# Design review: a helical minibinder against an RsbRD N-terminal domain-containing protein

The most distinctive residue of this site is an arginine on a target helix, close in sequence to two aspartates and bordered by greasy side chains. A binder here has to satisfy charge and bury apolar surface in the same small area. The target is the RsbT co-antagonist protein RsbRD N-terminal domain-containing protein from an unclassified member of the Syntrophobacteraceae. Structures and effects alike are computed, not measured: each reported effect rests on how a structure prediction model scores the interface.

Target sequence: MMAFEKLLAKKRSAILTGWFQAVIDSYPEETAQFLKKEQDPFANPVGRTVRDGLNGILDLLLENKDEVEATTFLDDIIRVRALQDFSPARALVFIFQLKRVLSDVLAEDLEEPELSRQLRQFAPRIDRLALLAFDIYTNCRAQLYTIRVKESEQRAGKLLERANALWEKRAQRSRVPES

Starting binder sequence: MSELFREEFEMYRYYKQGKITKKEFKKFAGFYHGIVMSWIKGNISIEDLAEAIKEFEKIAKKIKKRVEEEEEEE

Modelled complex:
């Protein structure tokens, strides 16, 4: 484990706490408190999924593994946020916010020039995670949009049936017998 | 779809306010948990997901209507 990764491992709990907070900050305050406080994963699968996913991603980063190996953990989080109908920006911003979380947690350590350099070299890994997440989000939203399209087509068909019925009634009423 | 999360949160609020029982909330939460986990793990077709969401929303509407009627009686 490299010196920088050892520092991240030492700060792991603080990083996860700040990163989880960044995710729940995208929700209204009352909802964010529920996601943070409710520990029963049966009642709060979203909170459990986010915590487990962030843990998994961070562990892969600490083990210096390729970012593509984080796909499963990203997939879990992004699929939930896509189901919650978040825009792409709101669904994905937490990934970029890891840069801020690291800067905040490591603020005193970053006075050392070599550690500051290593953090800057770490940042492209976060960018690659965001690109992977965007691909996942796009696929999830494409699938979910098929439901919305089918519902719209069904409503349009019903409206056309009602319009045709009204046209037939108007045509019959317009046939004045002898006036 | 965003209504799925909103409905679960509303039911949790009802439970904390004493407007639905713990058993009732647990049944509702179980249905929610099943939908969310099936989607997360890719174990549900889009067609089955749509049906599950419709069923979930029907249950939520019935509970909300009952709670609202009980509040009007007070």
């Amino acid at each position: 484990m490299m010196a920088f990764e050892k520092l991240l491992a030492k700060k792991r709990s603080a990083i996860l706490t700040g990163w989880f907070q960044a995710v729940i900050d995208s929700y209204p305050e009352e909802t964010a408190q529920f996601l943070k406080k409710e520990q029963d994963p049966f009642a709060n699968p979203v909170g459990r999924t986010v915590r487990d996913g962030l843990n998994g991603i961070l562990d892969l980063l600490l083990e210096n593994k390729d970012e593509v190996e984080a796909t499963t953990f990203l997939d879990d989080i992004i699929r939930v946020r896509a189901l919650q109908d978040f825009s792409p920006a709101r669904a994905l911003v937490f990934i970029f916010q890891l840069k801020r979380v690291l800067s905040d947690v490591l603020a005193e350590d970053l006075e050392e020039p070599e550690l500051s350099r290593q953090l800057r070299q770490f940042a492209p890994r976060i960018d690659r995670l965001a690109l992977l997440a965007f691909d996942i989000y796009t696929n999830c939203r494409a699938q979910l949009y098929t439901i919305r399209v089918k519902e719209s087509e069904q409503r349009a068909g019903k409206l056309l049936e009602r319009a045709n019925a009204l046209w037939e009634k108007r045509a019959q009423r317009s046939r004045v017998p002898e006036s | 779809m965003s209504e799925l999360f909103r409905e679960e949160f509303e039911m949790y609020r009802y439970y904390k306010q004493g407007k639905i029982t713990k058993k009732e909330f647990k049944k509702f939460a179980g249905f929610y948990h099943g939908i969310v986990m099936s989607w997360i793990k890719g174990n549900i077709s889009i067609e089955d997901l749509a049906e599950a969401i419709k069923e979930f929303e029907k249950i939520a509407k019935k509970i909300k209507k009952r709670v609202e009627e009980e509040e009007e009686e007070e």

The arginine is target Arg79. In the starting design, binder Trp39, on helix 2, packs on it and hydrogen-bonds to its backbone, while neighboring Ile40 packs on Thr49, Asp76 and Val80. Binder Lys41 forms a salt bridge with Asp76. Helix 1 of the binder lies along target Glu30, Thr31 and Phe34, helix 2 also covers the Phe42 to Pro45 stretch, and helix 3 meets Gln143, Ile147 and Lys150. This design is the first reference.

## Proline in place of Leu4

The variant with proline in place of Leu4 is predicted to bind far worse, so the reference stands. Leu4 sits near the start of helix 1 and packs on target Leu83. With proline there, the model no longer places the binder reliably on the target. Proline fits poorly inside most helices, which probably matters more than the lost leucine contact.

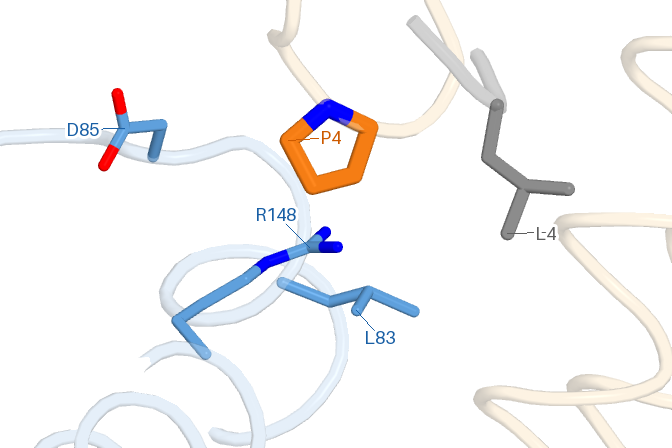
Close-up of proline in place of Leu4, with target Leu83, Asp85 and Arg148; the old side chain is gray, the new one orange and the target's residues blue. Throughout, dashed lines are the polar contacts of just the one model drawn; the text counts only contacts that most of the models share.

## Histidine in place of Glu8

With histidine in place of Glu8, predicted affinity is much higher, and this variant becomes the reference. Glu8, on helix 1, only grazes target Phe34 and Ala43. The histidine side chain hydrogen-bonds to the backbone of Ala43, although Leu4 loses its packing on Leu83. The likely benefit is a specific polar contact where the glutamate has none.

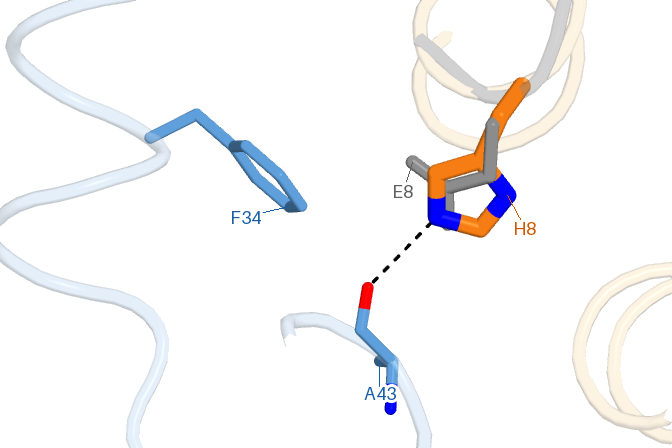
Close-up of histidine in place of Glu8, with target Phe34 and Ala43.

## Tyrosine in place of His33

Predicted binding is essentially unchanged when tyrosine takes the place of His33, and the reference is kept. His33, on helix 2, packs on target Phe42 and Pro45. Tyrosine keeps both contacts and adds Pro41. Both side chains are aromatic, which may be why this surface accepts either; the extra contact brings no clear predicted gain.

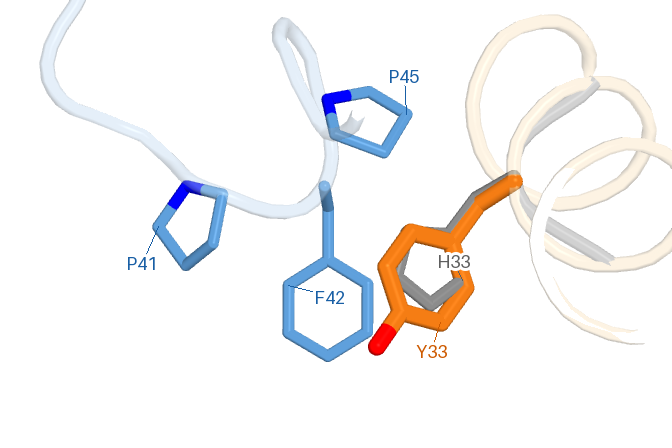
Close-up of tyrosine in place of His33, with target Pro41, Phe42 and Pro45.

## Alanine in place of Gly30

Alanine in place of Gly30 also leaves predicted affinity about the same, so the reference does not change. Position 30 is on helix 2, at the edge of the interface, where glycine makes only slight contact with target Phe42. Alanine does no more. One added methyl group is probably too small a change to matter here.

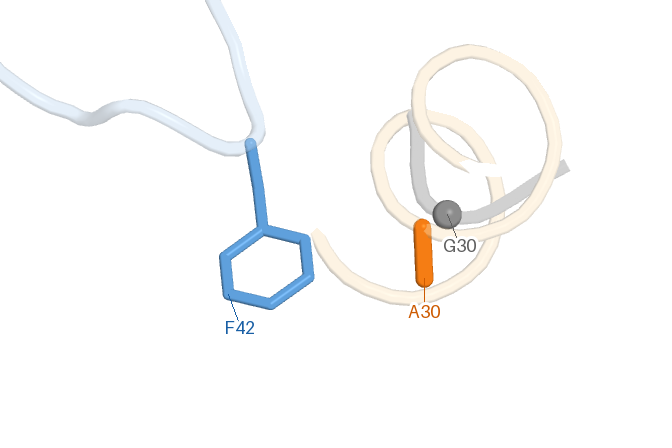
Close-up of alanine in place of Gly30, with target Phe42.

## Glutamate in place of Arg13 and His33, serine in place of Val36, asparagine in place of Glu47

This four-mutation variant is predicted to bind far worse, and the reference remains. In the reference, Arg13 pairs with target Glu30 and Glu47 with Lys150, while His33 and Val36 pack around Pro45. The variant has no reliably modelled position on the target, so there are no new contacts to compare. Glutamate at position 13 would probably repel Glu30, but the four effects cannot be separated.

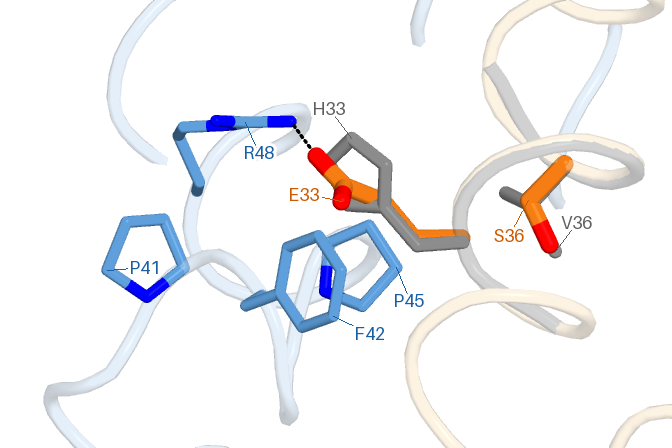
Close-up of glutamate in place of His33 and serine in place of Val36, with target Pro41, Phe42, Pro45 and Arg48.

## Isoleucine in place of Phe5, lysine in place of Phe9, methionine in place of Phe25, aspartate in place of Ile40

Predicted binding is strongly reduced by this combination, which is not carried forward. Phe5 packs on target Val46, Leu83 and Gln84; Phe9 on Glu30, Thr31 and Phe34; and Phe25 on Ala43. Ile40 sits against Thr49, Asp76 and Val80. Again the model finds no dependable placement. Aspartate at position 40 would likely be repelled by Asp76, though the other three mutations may contribute as much.

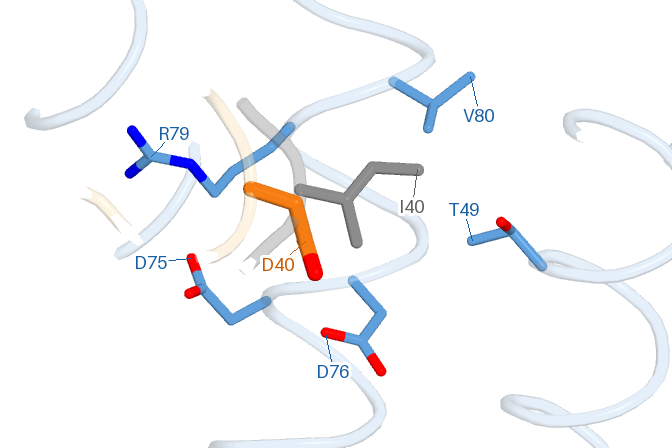
Close-up of aspartate in place of Ile40, with target Thr49, Asp75, Asp76, Arg79 and Val80.

## Glycine in place of Phe25, valine in place of Trp39, glutamate in place of Ile40, asparagine in place of Lys41

Predicted affinity is far lower for this variant as well, and the reference holds. Three of the mutations are consecutive on helix 2, at the center of the interface. Trp39 packs on target Arg79, Leu83, Cys140 and Leu144, and Lys41 forms the salt bridge with Asp76. None of the replacements has a trustworthy modelled contact. Beside Asp76, the variant swaps a positive charge for a neutral side chain and adds a negative one, a plausible but unisolated cause.

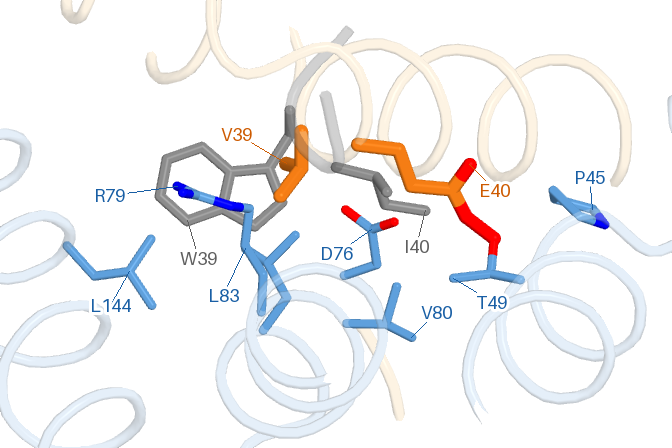
Close-up of glutamate in place of Ile40 and valine in place of Trp39, with target Pro45, Thr49, Asp76, Arg79, Val80, Leu83 and Leu144.

## Leucine in place of Phe5

On its own, leucine in place of Phe5 is predicted to bind worse, a plain loss rather than a collapse. The reference stays. Phe5, on helix 1, packs on target Val46, Leu83 and Gln84. Leucine turns up against Tyr27, Thr31 and Leu35 instead, and His8 gains packing on Phe34. The smaller, non-aromatic side chain probably does not fill the phenylalanine's place.

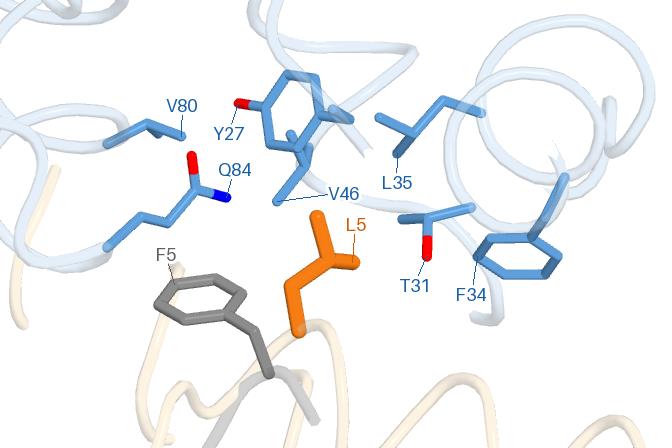
Close-up of leucine in place of Phe5, with target Tyr27, Thr31, Phe34, Leu35, Val46, Val80 and Gln84.

## Glutamate in place of Met1, glutamine in place of Phe9, aspartate in place of Gly30, tyrosine in place of Ile46

This variant is predicted to bind far worse, leaving the reference in place. Met1 packs on target Leu83 and Ile147, whereas glutamate there lies close to Asp85, a like charge that is probably unfavorable. Glutamine at position 9 keeps only Phe34 of the phenylalanine's three contacts. Aspartate at position 30 still just grazes Phe42. Tyrosine at position 46 hydrogen-bonds to Gln143 and keeps packing on Ile147 but loses Leu144, and Ala50 loses Ile147. The share of each mutation is unknown.

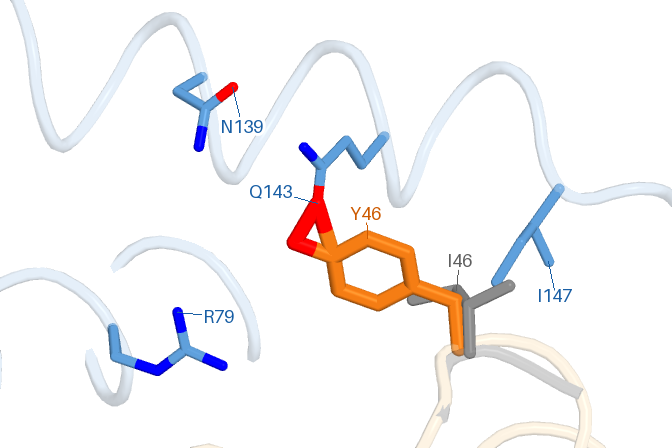
Close-up of tyrosine in place of Ile46, with the old binder laid onto the new pose and target Arg79, Asn139, Gln143 and Ile147.

## Asparagine in place of Phe25, proline in place of Lys26, glutamine in place of Trp39, arginine in place of Lys54

Predicted binding is again heavily reduced, and the reference is retained. Phe25 and Trp39 supply apolar contacts, to target Ala43 and around Arg79 respectively. Lys26 has no consistent target contact, and Lys54 only brushes Gln154. The model does not settle on a position for this variant. Proline in helix 2 may disturb the helix itself, but the loss of Trp39 cannot be told apart from it.

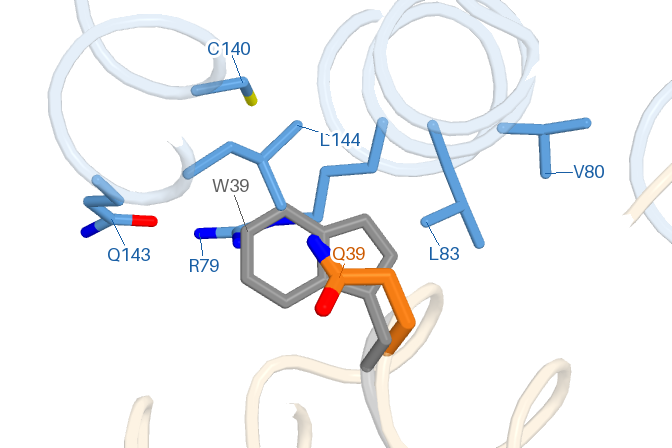
Close-up of glutamine in place of Trp39, with target Arg79, Val80, Leu83, Cys140, Gln143 and Leu144.

## Leucine in place of Phe5, glutamine in place of Phe9, arginine in place of Lys26, aspartate in place of Lys41

Predicted affinity is much lower with these four mutations, so the reference carries on. There are gains: Arg26 forms a salt bridge with target Asp40, Gln9 hydrogen-bonds to Thr31, and Leu4 packs on Leu83. Against them, Leu5 touches only Tyr27, Gln9 loses Glu30 and Phe34, and Ile40 loses its backbone hydrogen bond to Arg79. Asp41 has no consistent contact where Lys41 pairs with Asp76, and like charges are a likely part of the problem.

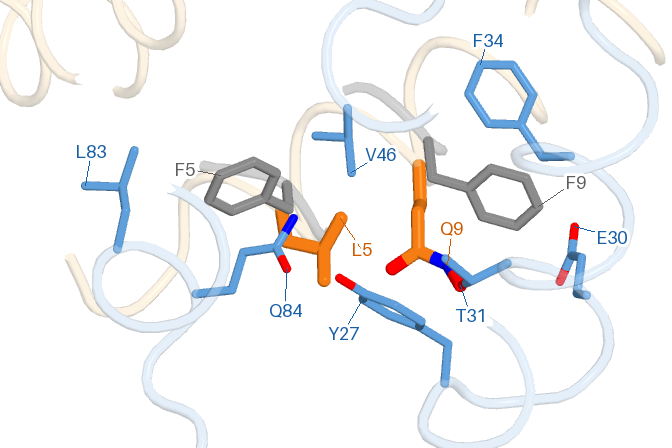
Close-up of leucine in place of Phe5 and glutamine in place of Phe9, with target Tyr27, Glu30, Thr31, Phe34, Val46, Leu83 and Gln84.

## Glutamine in place of Leu4 and Tyr12, alanine in place of Phe5, valine in place of Ile46

This variant is predicted to bind worse, by a plain margin, and is set aside. Gln4 and Ser2 both hydrogen-bond to the backbone of target Leu83. Gln12 still packs on Phe34 but exchanges the tyrosine's hydrogen bond to Glu38 for one to the backbone of Ala43, where His8 loses its own. Ala5 retains only Gln84, Val46 loses Leu144, and Phe25 loses Ala43. New polar contacts probably do not repay the lost apolar packing, though no single mutation can be blamed.

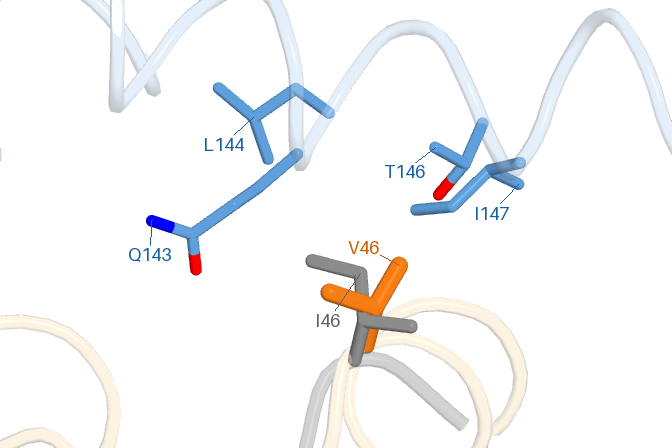
Close-up of valine in place of Ile46, with target Gln143, Leu144, Thr146 and Ile147.

## Leucine in place of Phe9, glutamine in place of Phe25, alanine in place of Glu47, asparagine in place of Leu49

Predicted binding is much weaker here, and the reference is unchanged. Leu9 keeps all the phenylalanine's contacts: target Glu30, Thr31 and Phe34. The other three replacements have no consistent target contact, which removes packing on Ala43 and Ile147 and the salt bridge with Lys150. Ile46 and Ala50 lose packing too. The weakened contacts of helix 3 probably contribute, but the mutations are not separated.

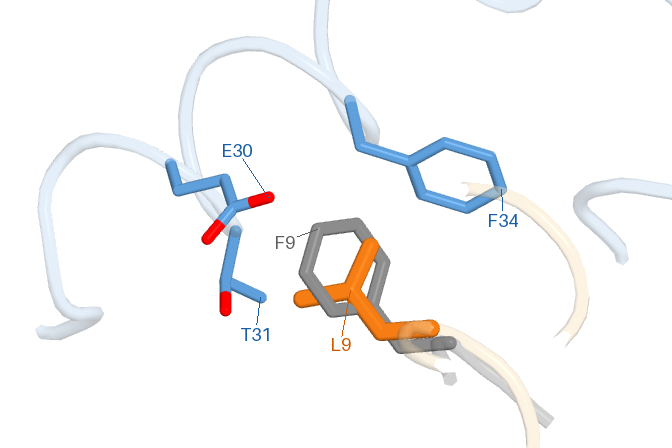
Close-up of leucine in place of Phe9, with target Glu30, Thr31 and Phe34.

## Leucine in place of Phe9 and Arg13, alanine in place of Gly30, tyrosine in place of His33

This combination is predicted to bind better, a plain gain, and becomes the new reference. Leu9 again keeps target Glu30, Thr31 and Phe34. Leu13 packs on Glu30 in place of the arginine's salt bridge. Tyr33 packs on Pro41, Phe42 and Pro45, while Ala30 has no consistent contact. His8 gains packing on Phe34, and Tyr12 on Glu38. The mutations at positions 30 and 33 each have little predicted effect alone; those at 9 and 13 are not tested singly, so the source of the gain stays open.

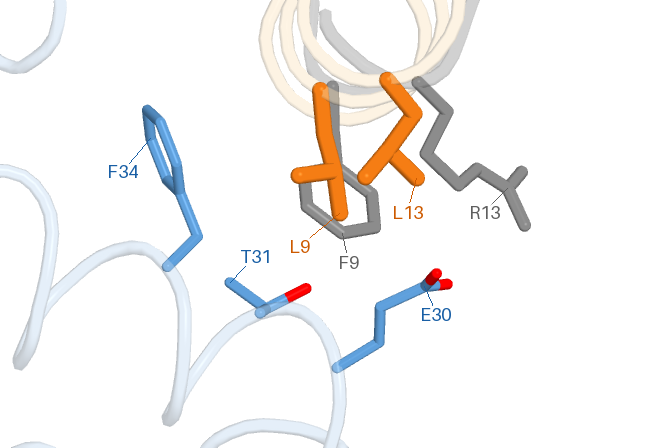
Close-up of leucine in place of Phe9 and Arg13, with target Glu30, Thr31 and Phe34.

## Leucine in place of Ile46

Leucine in place of Ile46 gives about the same predicted affinity, and the reference stays. Both side chains pack on target Gln143 and Ile147 from helix 3. Met1 and Ala50 lose contact with Ile147, without a visible cost. The two residues are similar in size and equally apolar, which probably explains the tolerance.

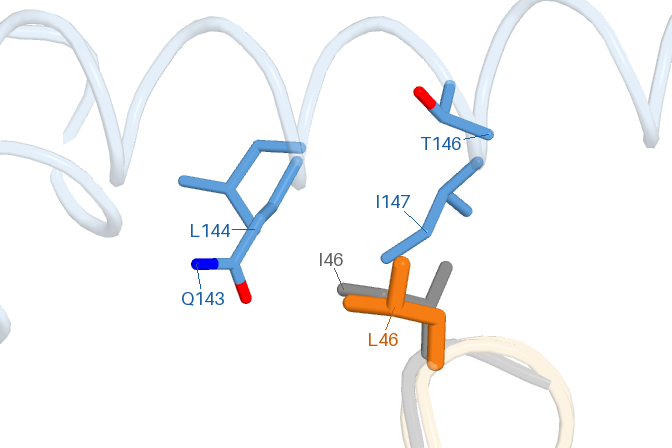
Close-up of leucine in place of Ile46, with target Gln143, Leu144, Thr146 and Ile147.

## Valine in place of Ile53

Here too, predicted binding is practically unchanged, and the reference is kept. Ile53, on helix 3, makes only slight contact with target Leu83, and valine makes none that lasts. The backbone of Met1 gains a hydrogen bond to Asp85. Position 53 probably contributes little to the interface.

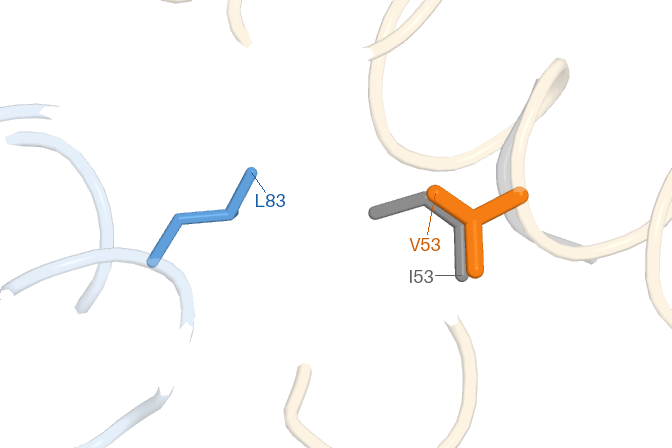
Close-up of valine in place of Ile53, with target Leu83.

## Tryptophan in place of Tyr33

Tryptophan in place of Tyr33 is predicted to bind far worse, and the reference stands. Trp33 still packs on target Phe42 and Pro45 but loses Pro41. Met37 loses Pro45, and Phe5 leaves Val46 and Leu83 for Tyr27 and Thr31, while Leu4 gains Leu83. The bulkier side chain probably does not fit without shifting its neighbors, though these contacts alone hardly account for so large a drop.

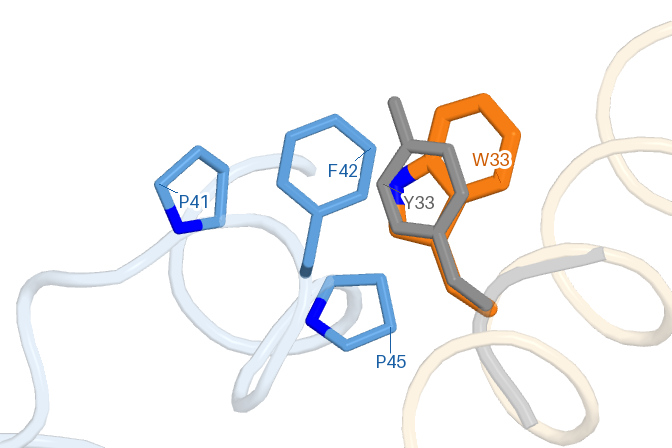
Close-up of tryptophan in place of Tyr33, with target Pro41, Phe42 and Pro45.

## The best design

The best design is the variant with leucine at positions 9 and 13, alanine at 30 and tyrosine at 33, built on histidine at 8. Its predicted affinity is far higher than that of the starting design, and its modelled interface is confident.

Final binder sequence: MSELFREHLEMYLYYKQGKITKKEFKKFAAFYYGIVMSWIKGNISIEDLAEAIKEFEKIAKKIKKRVEEEEEEE

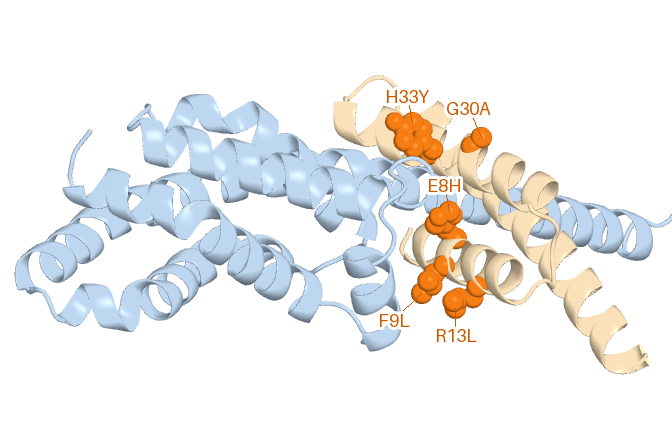
The whole final complex, with the target pale blue, the binder pale orange and the side chains that differ from the starting design as orange spheres.

## What this target wants from a binder

Around Arg79, the predictions favor an apolar, hydrogen-bonding tryptophan at position 39, isoleucine at 40 and a positive lysine at 41 facing Asp76. Every variant that changes these residues fares far worse, but always with several mutations together, so their individual weights are uncertain.

On helix 1, the evidence is clearest at position 5, where phenylalanine is favored over leucine, and at position 8, where histidine that reaches the backbone of Ala43 is favored over glutamate. Position 9 appears to want an apolar side chain against Thr31 and Phe34: leucine is part of the best design, while lysine and glutamine occur only in much poorer combinations. Leucine is also acceptable at 13. Proline at 4 is best avoided.

Against Pro41, Phe42 and Pro45, position 33 suits a mid-sized aromatic, histidine or tyrosine, but not tryptophan. Phenylalanine at 25 looks worth keeping beside Ala43, though its replacements are never tested alone. On helix 3, position 46 accepts isoleucine or leucine against Gln143 and Ile147, and a negative side chain at 47 suits Lys150, again with the doubt that comes from grouped mutations. Positions 30 and 53 tolerate small apolar changes, so they offer room for adjustment but little expected gain.